# Designing a nanobody against yeast sister chromatid cohesion protein 1

The target is a portion of sister chromatid cohesion protein 1 from Saccharomyces cerevisiae, a subunit of the cohesin complex that holds sister chromatids together.

Target sequence: MASKAIVQMAKILRKELSEEKEVIFTDVLKSQANTEPENITKREASRGFFDILSLATEGCIGLSQTEAFGNIKIDAKPALFERFI

The binder is a nanobody, whose three variable loops are CDR1, CDR2 and CDR3.

Starting sequence: QVQLQESGGGLVQAGGSLRLSCAASGISIRPYPVAWYRQTPGKQRERIAIINTDGDTDYVDSVKGRFTISRDDAKNTMYLQMNSLIPEDTAVYYCNLARLLRGGLDVFWGRGTQVTVSS

Predicted structure:
Amino acid sequence: MASKAIVQMAKILRKELSEEKEVIFTDVLKSQANTEPENITKREASRGFFDILSLATEGCIGLSQTEAFGNIKIDAKPALFERFI
Amino acid sequence: QVQLQESGGGLVQAGGSLRLSCAASGISIRPYPVAWYRQTPGKQRERIAIINTDGDTDYVDSVKGRFTISRDDAKNTMYLQMNSLIPEDTAVYYCNLARLLRGGLDVFWGRGTQVTVSS
């Protein structure tokens, strides 16, 4: 059974990726936390990172880094709109 | 070539414990998050535990407090300590390594080890 956090991340990404071809992970964190960027805790960022790794591992999204240690770009794959509803 | 190899699975009575190991070769685990997944027949694999490079962890609710993921980067090995086992924990357990590159995500899987918990 998928965790509530992974299901919630999939929901957020479905909304954001319906309007943009790709999004930046840190912008997704800001949207998820509903707070100023500087108020996102290390724990919250780590949790979100684990969630997008799971979604990518299951083929729901694509991930890439813009540069070494840079931000993470997220794009949708068809399974995002079929799984973790 | 990258290989992940699980060991430590087997048959155990409910309430018992097992420790799974996953040895990596052809890649260092140190720079990457590593995870344990499990799969029962007819169901999709689920991530049950993950550990990042800094030691931060997360677990699904069904295993919190009972399972502990750890890593030993010097031995290139990750572990899953499984305590207070219940029959619902019966599954094939897979170790997993995700390597994020500029070109995308590389995902590596072990071959799996069976864990069977009898009542």
């Amino acid at each position: 059974m998928a965790s509530k956090a992974i299901v919630q991340m999939a929901k957020i990404l479905r909304k954001e990726l319906s309007e943009e071809k790709e999004v930046i992970f840190t912008d997704v964190l800001k949207s998820q936390a509903n707070t100023e960027p500087e108020n996102i805790t290390k724990r919250e960022a780590s949790r979100g990172f684990f969630d997008i790794l799971s979604l990518a591992t299951e083929g729901c999204i694509g991930l890439s880094q813009t540069e070494a240690f840079g931000n993470i770009k997220i794009d949708a794959k068809p399974a995002l709109f079929e799984r973790f509803i | 070539q990258v290989q992940l190899q699980e060991s430590g699975g087997g048959l155990v009575q409910a309430g018992g414990s097992l420790r799974l190991s996953c040895a990596a070769s052809g890649i260092s685990i140190r720079p990457y998050p590593v995870a344990w997944y499990r799969q029962t027949p007819g169901k999709q694999r689920e991530r049950i535990a993950i550990i990042n490079t800094d030691g931060d962890t997360d677990y699904v609710d069904s295993v919190k407090g009972r399972f502990t993921i750890s890593r030993d980067d010097a031995k290139n090995t990750m572990y899953l300590q499984m305590n207070s086992l219940i029959p619902e924990d019966t599954a094939v357990y897979y170790c997993n390594l995700a390597r994020l590159l500029r070109g995308g995500l590389d995902v590596f899987w072990g071959r799996g080890t069976q864990v069977t918990v009898s009542s």

The site follows a helical stretch of the target that runs from basic Lys42, Arg43 and Arg47, through hydrophobic Phe49, Phe50 and Leu53, to Ala56 and Thr57. Nearby strand and loop residues include Leu63, Gln65 and Ile72.

All structures and outcomes here are computed, and no binding was measured. Residues are numbered sequentially along each chain, without an antibody numbering scheme. Each mutant is made from, and compared with, the working design, meaning the best so far.

## Mutant 1

Problem: Binder Gly103, in CDR3, has no steady contact with the target. Is glycine 103 to serine a predicted upgrade or downgrade for binding?

Solution: Neither; it is a sideways move and is not kept. Serine also finds no steady partner, although binder Arg102 now rests against target Glu67. A small change off the contact surface probably matters little.

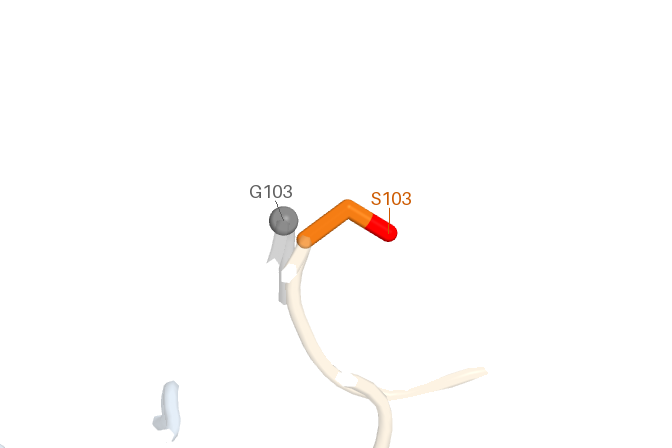
Glycine 103 to serine, with no target residue near enough to draw; close-ups show the old side chain in gray, the new in orange and target residues in blue. Each close-up shows one of several predicted models, with close polar atoms joined by dashes; the text follows the consensus of the predictions, so the two can differ.

## Mutant 2

Problem: Binder Asn52, in CDR2, lies against target Phe50. Following asparagine 52 to glutamine, how does predicted binding compare with the working design's?

Solution: It is far worse, and no reliable complex emerges. Glutamine keeps the amide but carries it one carbon farther out, which suggests that this position demands a precise fit.

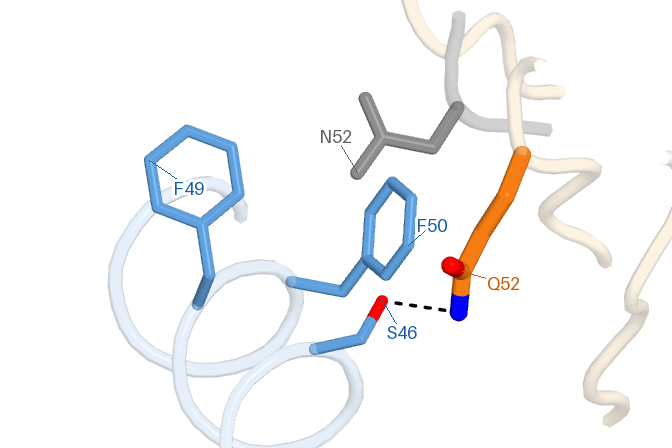
Asparagine 52 to glutamine, with target Ser46, Phe49 and Phe50.

## Mutant 3

Problem: Binder Pro33, in CDR1, touches target Phe49 and Leu53. Is proline 33 to threonine predicted to be beneficial, detrimental or neutral?

Solution: Beneficial, and this becomes the working design. Thr33 touches target Phe50 and Leu53. Binder Arg47 gains a salt bridge to target Asp51, while binder Val60 and Ala98 meet target Ser3 and Leu53, respectively. Binder Arg47 stops packing on target Phe50, and binder Thr57 loses its backbone hydrogen bond to target Arg47. Removing proline's rigid ring may let the binder settle more comfortably.

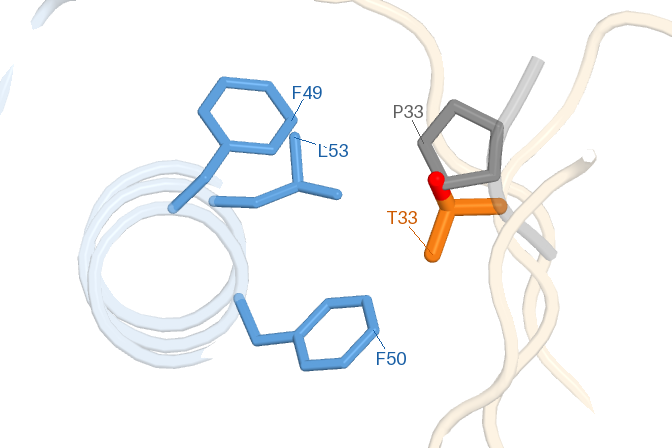
Proline 33 to threonine, with target Phe49, Phe50 and Leu53.

## Mutant 4

Problem: Binder Asn52 sits against target Phe50. Is asparagine 52 to tyrosine expected to be affinity-enhancing, affinity-reducing or affinity-neutral?

Solution: Strongly affinity-reducing in the prediction, with no dependable placement of the binder. Aromatic rings often pair well, but tyrosine probably cannot fit where the compact asparagine does.

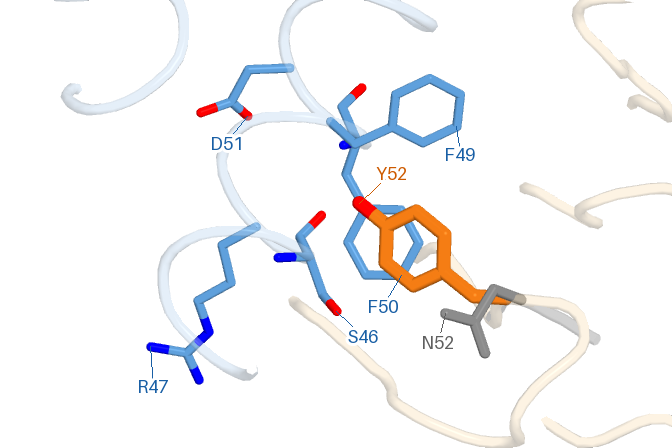
Asparagine 52 to tyrosine, overlaid on the working design's pose, with target Ser46, Arg47, Phe49, Phe50 and Asp51.

## Mutant 5

Problem: Binder Ile50, in CDR2, also contacts target Phe50. Would isoleucine 50 to methionine strengthen the modelled grip?

Solution: No, the predicted grip weakens. Methionine still touches target Phe50, so the contacts alone do not explain the loss. The stiffer, branched isoleucine may present a better-shaped surface to the ring.

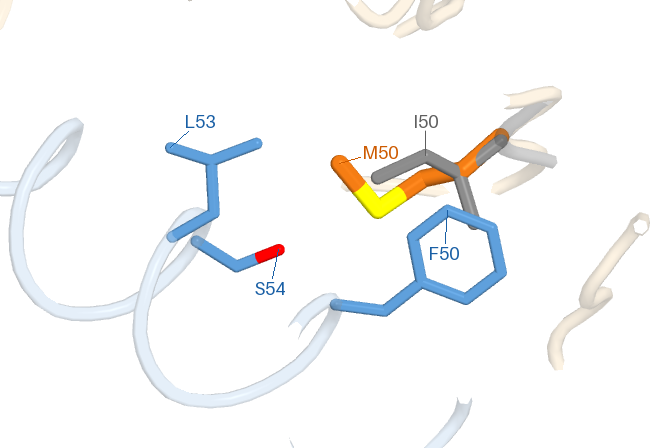
Isoleucine 50 to methionine, with target Phe50, Leu53 and Ser54.

## Mutant 6

Problem: Binder Leu105, in CDR3, rests on target Ala56 and Thr57. With leucine 105 to tryptophan, would the modelled complex be more or less stable?

Solution: Much less stable, and its arrangement becomes uncertain. Both side chains are hydrophobic, so the likely difficulty is accommodating tryptophan's broad double ring against the helix.

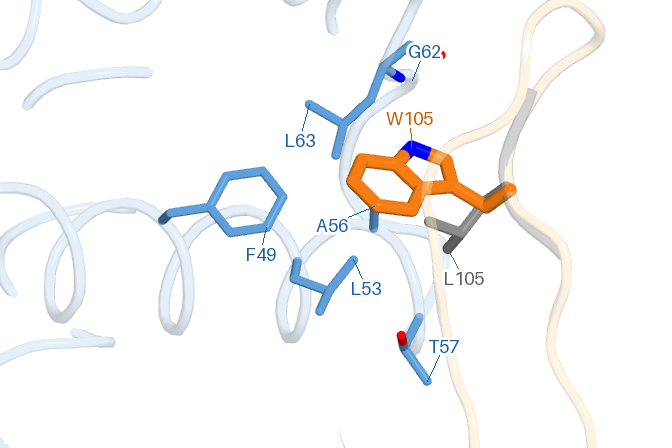
Leucine 105 to tryptophan, overlaid on the working design's pose, with target Phe49, Leu53, Ala56, Thr57, Gly62 and Leu63.

## Mutant 7

Problem: Binder Thr33 contacts target Phe50 and Leu53. Is threonine 33 to tyrosine a predicted upgrade or downgrade?

Solution: Neither, so threonine stays. Tyr33 keeps both contacts and adds target Phe49, while binder Tyr37 reaches target Glu58. This hydrophobic patch apparently has room for a ring, but touching more residues brings no clear advantage.

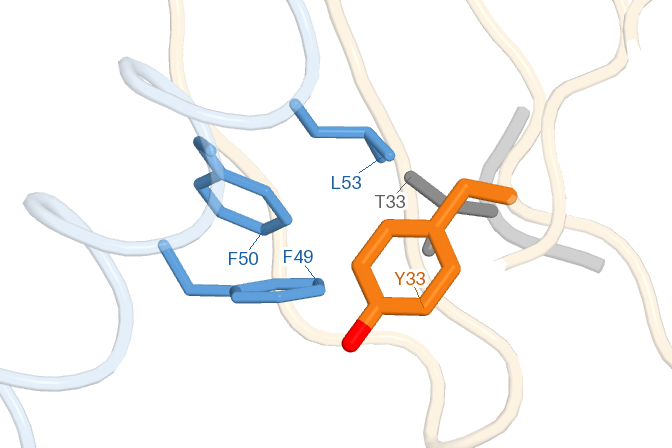
Threonine 33 to tyrosine, with target Phe49, Phe50 and Leu53.

## Mutant 8

Problem: Binder Thr33 faces target Phe50 and Leu53. After threonine 33 to arginine, how does computed binding compare with the working design's?

Solution: It is far worse, with no trustworthy pose. Since bulky tyrosine is tolerated, size alone is an unlikely cause. More probably, the hydrophobic patch cannot compensate for stripping water from arginine's charge.

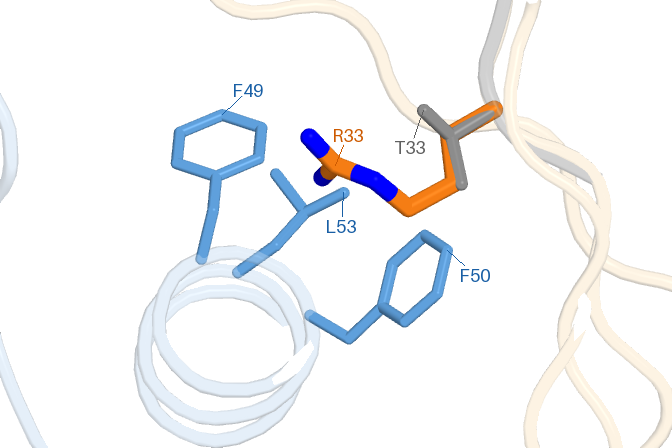
Threonine 33 to arginine, overlaid on the working design's pose, with target Phe49, Phe50 and Leu53.

## Mutant 9

Problem: Binder Leu105 lies on target Ala56 and Thr57. Which predicted label suits leucine 105 to aspartate: beneficial, detrimental or neutral?

Solution: Severely detrimental; the binder finds no convincing position. Aspartate resembles leucine in shape, but it likely sacrifices hydrophobic contact and brings a charge that neither target residue can balance.

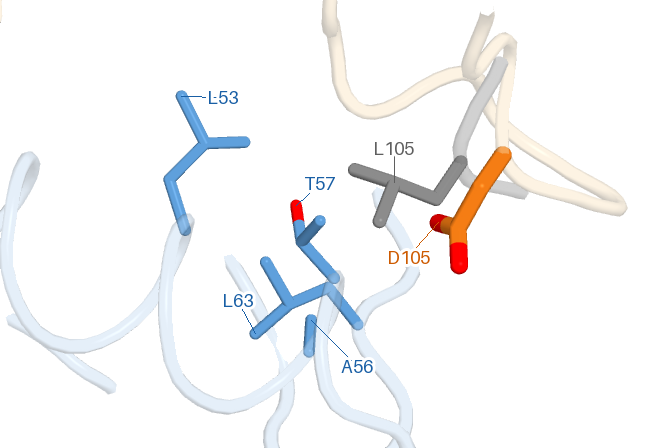
Leucine 105 to aspartate, overlaid on the working design's pose, with target Leu53, Ala56, Thr57 and Leu63.

## Mutant 10

Problem: Binder Asn52 touches target Phe50. Is asparagine 52 to valine predicted to enhance affinity, reduce it or leave it unchanged?

Solution: Predicted affinity falls sharply, and the complex is poorly defined. Valine is small, so excess bulk cannot explain every loss here. Asparagine's polar amide may matter too, perhaps by supporting the loop's shape.

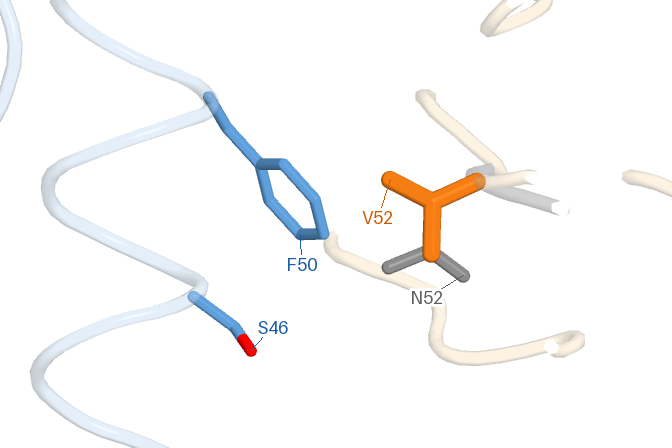
Asparagine 52 to valine, with target Ser46 and Phe50.

## Mutant 11

Problem: Binder Leu100, in CDR3, nestles against target Leu63 and Ile72. Would leucine 100 to lysine tighten the predicted grip?

Solution: No, it loosens greatly, leaving no reliable pose. Leucine suits these two nonpolar partners, whereas lysine probably forces a charge into a spot with nothing to neutralise it.

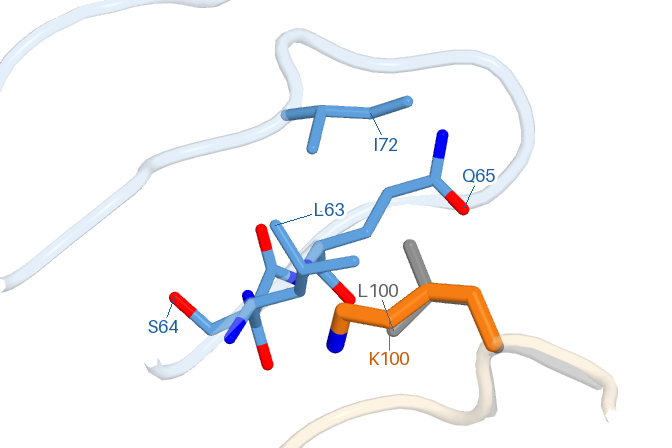
Leucine 100 to lysine, overlaid on the working design's pose, with target Leu63, Ser64, Gln65 and Ile72.

## Mutant 12

Problem: Binder Asn52 adjoins target Phe50. Would asparagine 52 to leucine make the computed complex more or less stable?

Solution: Far less stable, with the binder's placement in doubt. Leucine has roughly asparagine's shape without its polarity, while glutamine has the polarity with a longer reach. Together they suggest that the position needs an amide at just the right distance.

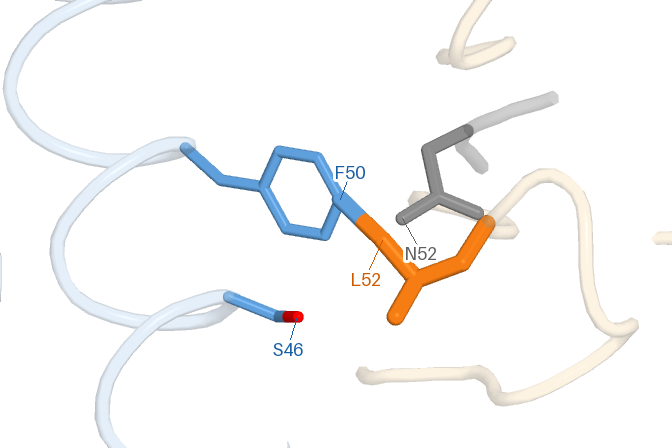
Asparagine 52 to leucine, with target Ser46 and Phe50.

## Mutant 13

Problem: Binder Leu105 contacts target Ala56 and Thr57. For modelled binding, is leucine 105 to tyrosine an upgrade or a downgrade?

Solution: A large downgrade. The binder adopts a different pose, in which Tyr105 touches target Phe49, Gln65 and Ile72 and forms a backbone hydrogen bond with Gln65. As with tryptophan, the ring probably fits leucine's place poorly, and the new contacts do not compensate.

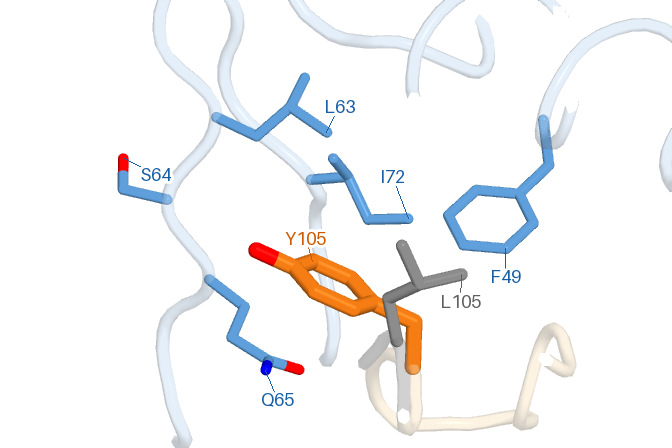
Leucine 105 to tyrosine, with the working design overlaid on the mutant's pose, showing target Phe49, Leu63, Ser64, Gln65 and Ile72.

## Mutant 14

Problem: Binder Asn96, at the base of CDR3, only grazes target Thr57. Following asparagine 96 to arginine, how does predicted binding compare with the working design's?

Solution: It is far worse, and no credible complex forms in the model. Arginine could span the gap, but it may be too long for the space, or its charge may go unpaired.

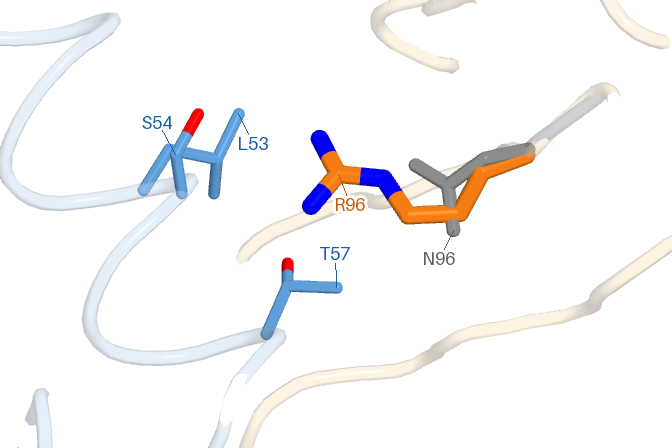
Asparagine 96 to arginine, overlaid on the working design's pose, with target Leu53, Ser54 and Thr57.

## Mutant 15

Problem: Binder Asn96 makes only slight contact with target Thr57. Is asparagine 96 to glutamine predicted to be beneficial, detrimental or neutral?

Solution: Beneficial, and it joins Thr33 in the working design. Gln96 hydrogen-bonds to target Thr57, and binder Asp56 gains a hydrogen bond to target Ser46. One extra carbon seems to bring the amide within reach, without arginine's bulk or charge.

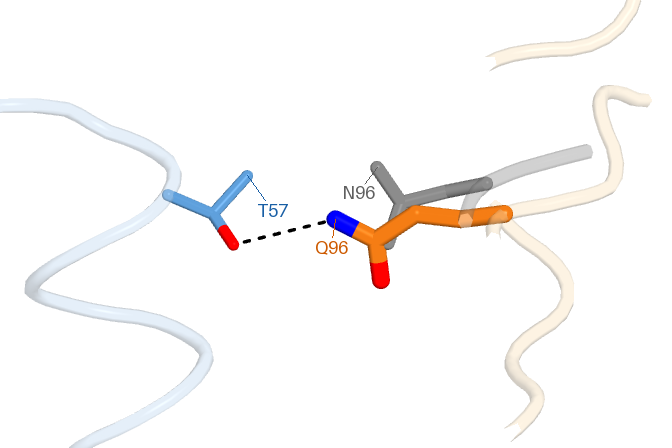
Asparagine 96 to glutamine, with target Thr57.

## Mutant 16

Problem: Binder Leu105 now rests on target Ala56. Is leucine 105 to lysine expected to be affinity-enhancing, affinity-reducing or affinity-neutral?

Solution: Markedly affinity-reducing in the prediction, with no well-defined pose. Both charges and both aromatic rings tried here fare badly, suggesting a need for a nonpolar side chain of moderate size.

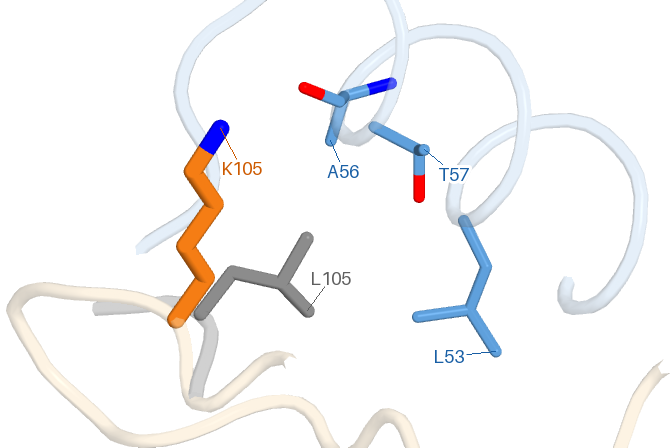
Leucine 105 to lysine, overlaid on the working design's pose, with target Leu53, Ala56 and Thr57.

## Mutant 17

Problem: Binder Asp56, in CDR2, lies against target Ser46 and hydrogen-bonds to it. Would aspartate 56 to tryptophan strengthen the computed grip?

Solution: No, the predicted grip is much weaker. Trp56 leans on target Arg43 and loses the contact with Ser46. Elsewhere, binder Arg47 meets target Ile6, and binder Asp58 no longer sits near the like charge of target Asp51. Those changes look helpful, so the loss may come from a ring too large to settle against the helix.

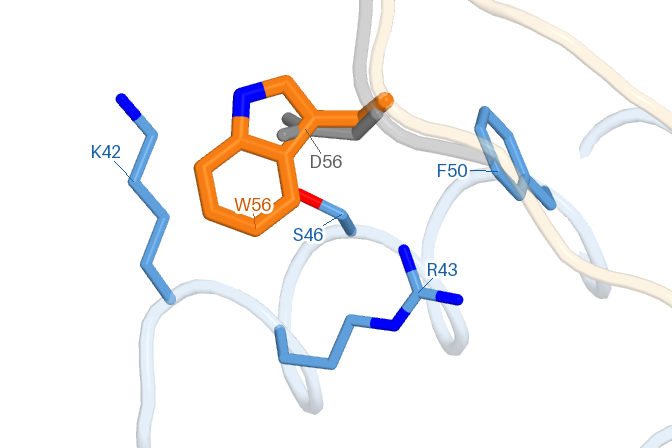
Aspartate 56 to tryptophan, with target Lys42, Arg43, Ser46 and Phe50.

## Mutant 18

Problem: Binder Asp56 touches and hydrogen-bonds to target Ser46. With aspartate 56 to isoleucine, would the modelled complex be more or less stable?

Solution: More stable, and the mutation is kept. Ile56 packs against target Lys42, Arg43, Ser46 and Phe50. Binder Asn52 now hydrogen-bonds to target Ser46, binder Thr57 regains its backbone hydrogen bond to target Arg47, and binder Leu100 reaches target Phe49. Binder Asp58 loses its salt bridge to target Arg47.

Lysine and arginine have long hydrocarbon stems, so a basic patch can also offer nonpolar surface. Compact isoleucine probably fits that surface where tryptophan cannot.

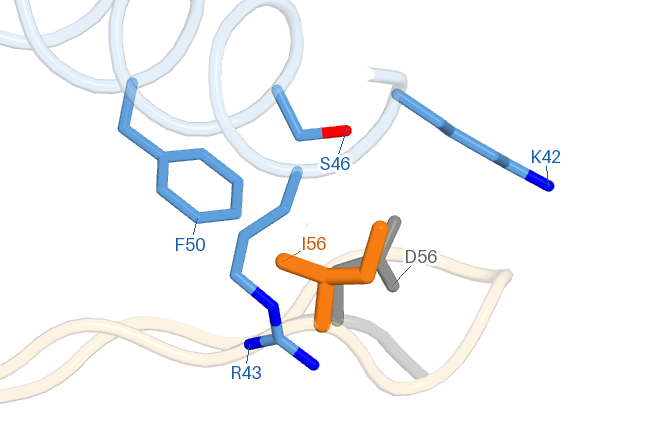
Aspartate 56 to isoleucine, with target Lys42, Arg43, Ser46 and Phe50.

## The best design

The best design combines proline 33 to threonine, asparagine 96 to glutamine and aspartate 56 to isoleucine. It is predicted to bind far better than the starting nanobody, with a confidently modelled interface.

Final sequence: QVQLQESGGGLVQAGGSLRLSCAASGISIRPYTVAWYRQTPGKQRERIAIINTDGITDYVDSVKGRFTISRDDAKNTMYLQMNSLIPEDTAVYYCQLARLLRGGLDVFWGRGTQVTVSS

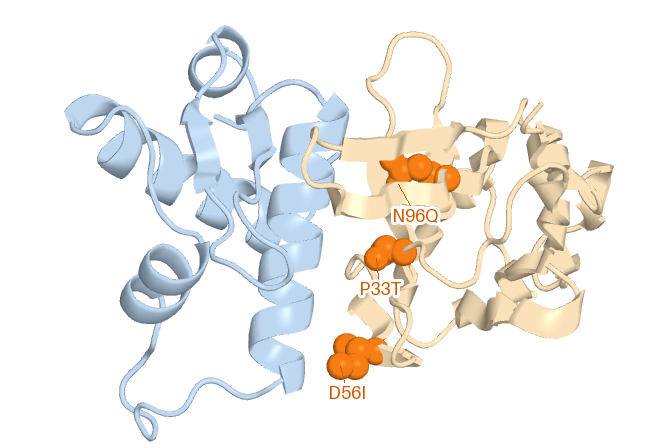
The final complex, with the target pale blue, the binder pale orange and side chains that differ from the start as orange spheres.

## What this target wants

The predictions favor a binder that closely surrounds target Phe50. Binder position 33 does well with uncharged threonine or tyrosine, position 50 prefers isoleucine to methionine, and position 56 does best with compact, hydrophobic isoleucine. Position 52 favors asparagine over every replacement tried.

In CDR3, the predictions favor leucine at 100, against target Phe49, Leu63 and Ile72, and at 105, against target Ala56. Glutamine at 96 supplies a neutral hydrogen bond to target Thr57, while position 103 accepts glycine or serine.

Other modelled contacts remain untested by mutation. Binder Asp54 and Arg45 form salt bridges with target Lys42 and Glu58, respectively, binder Arg47 hydrogen-bonds to target Ser54 and the backbone of Phe50, and binder Trp109 covers target Thr57.

The predictions argue against arginine at binder positions 33 and 96, lysine at 100, either charge or a large ring at 105, and tryptophan at 56. Overall, they favor modest side chains matched in reach and polarity to the surface they face.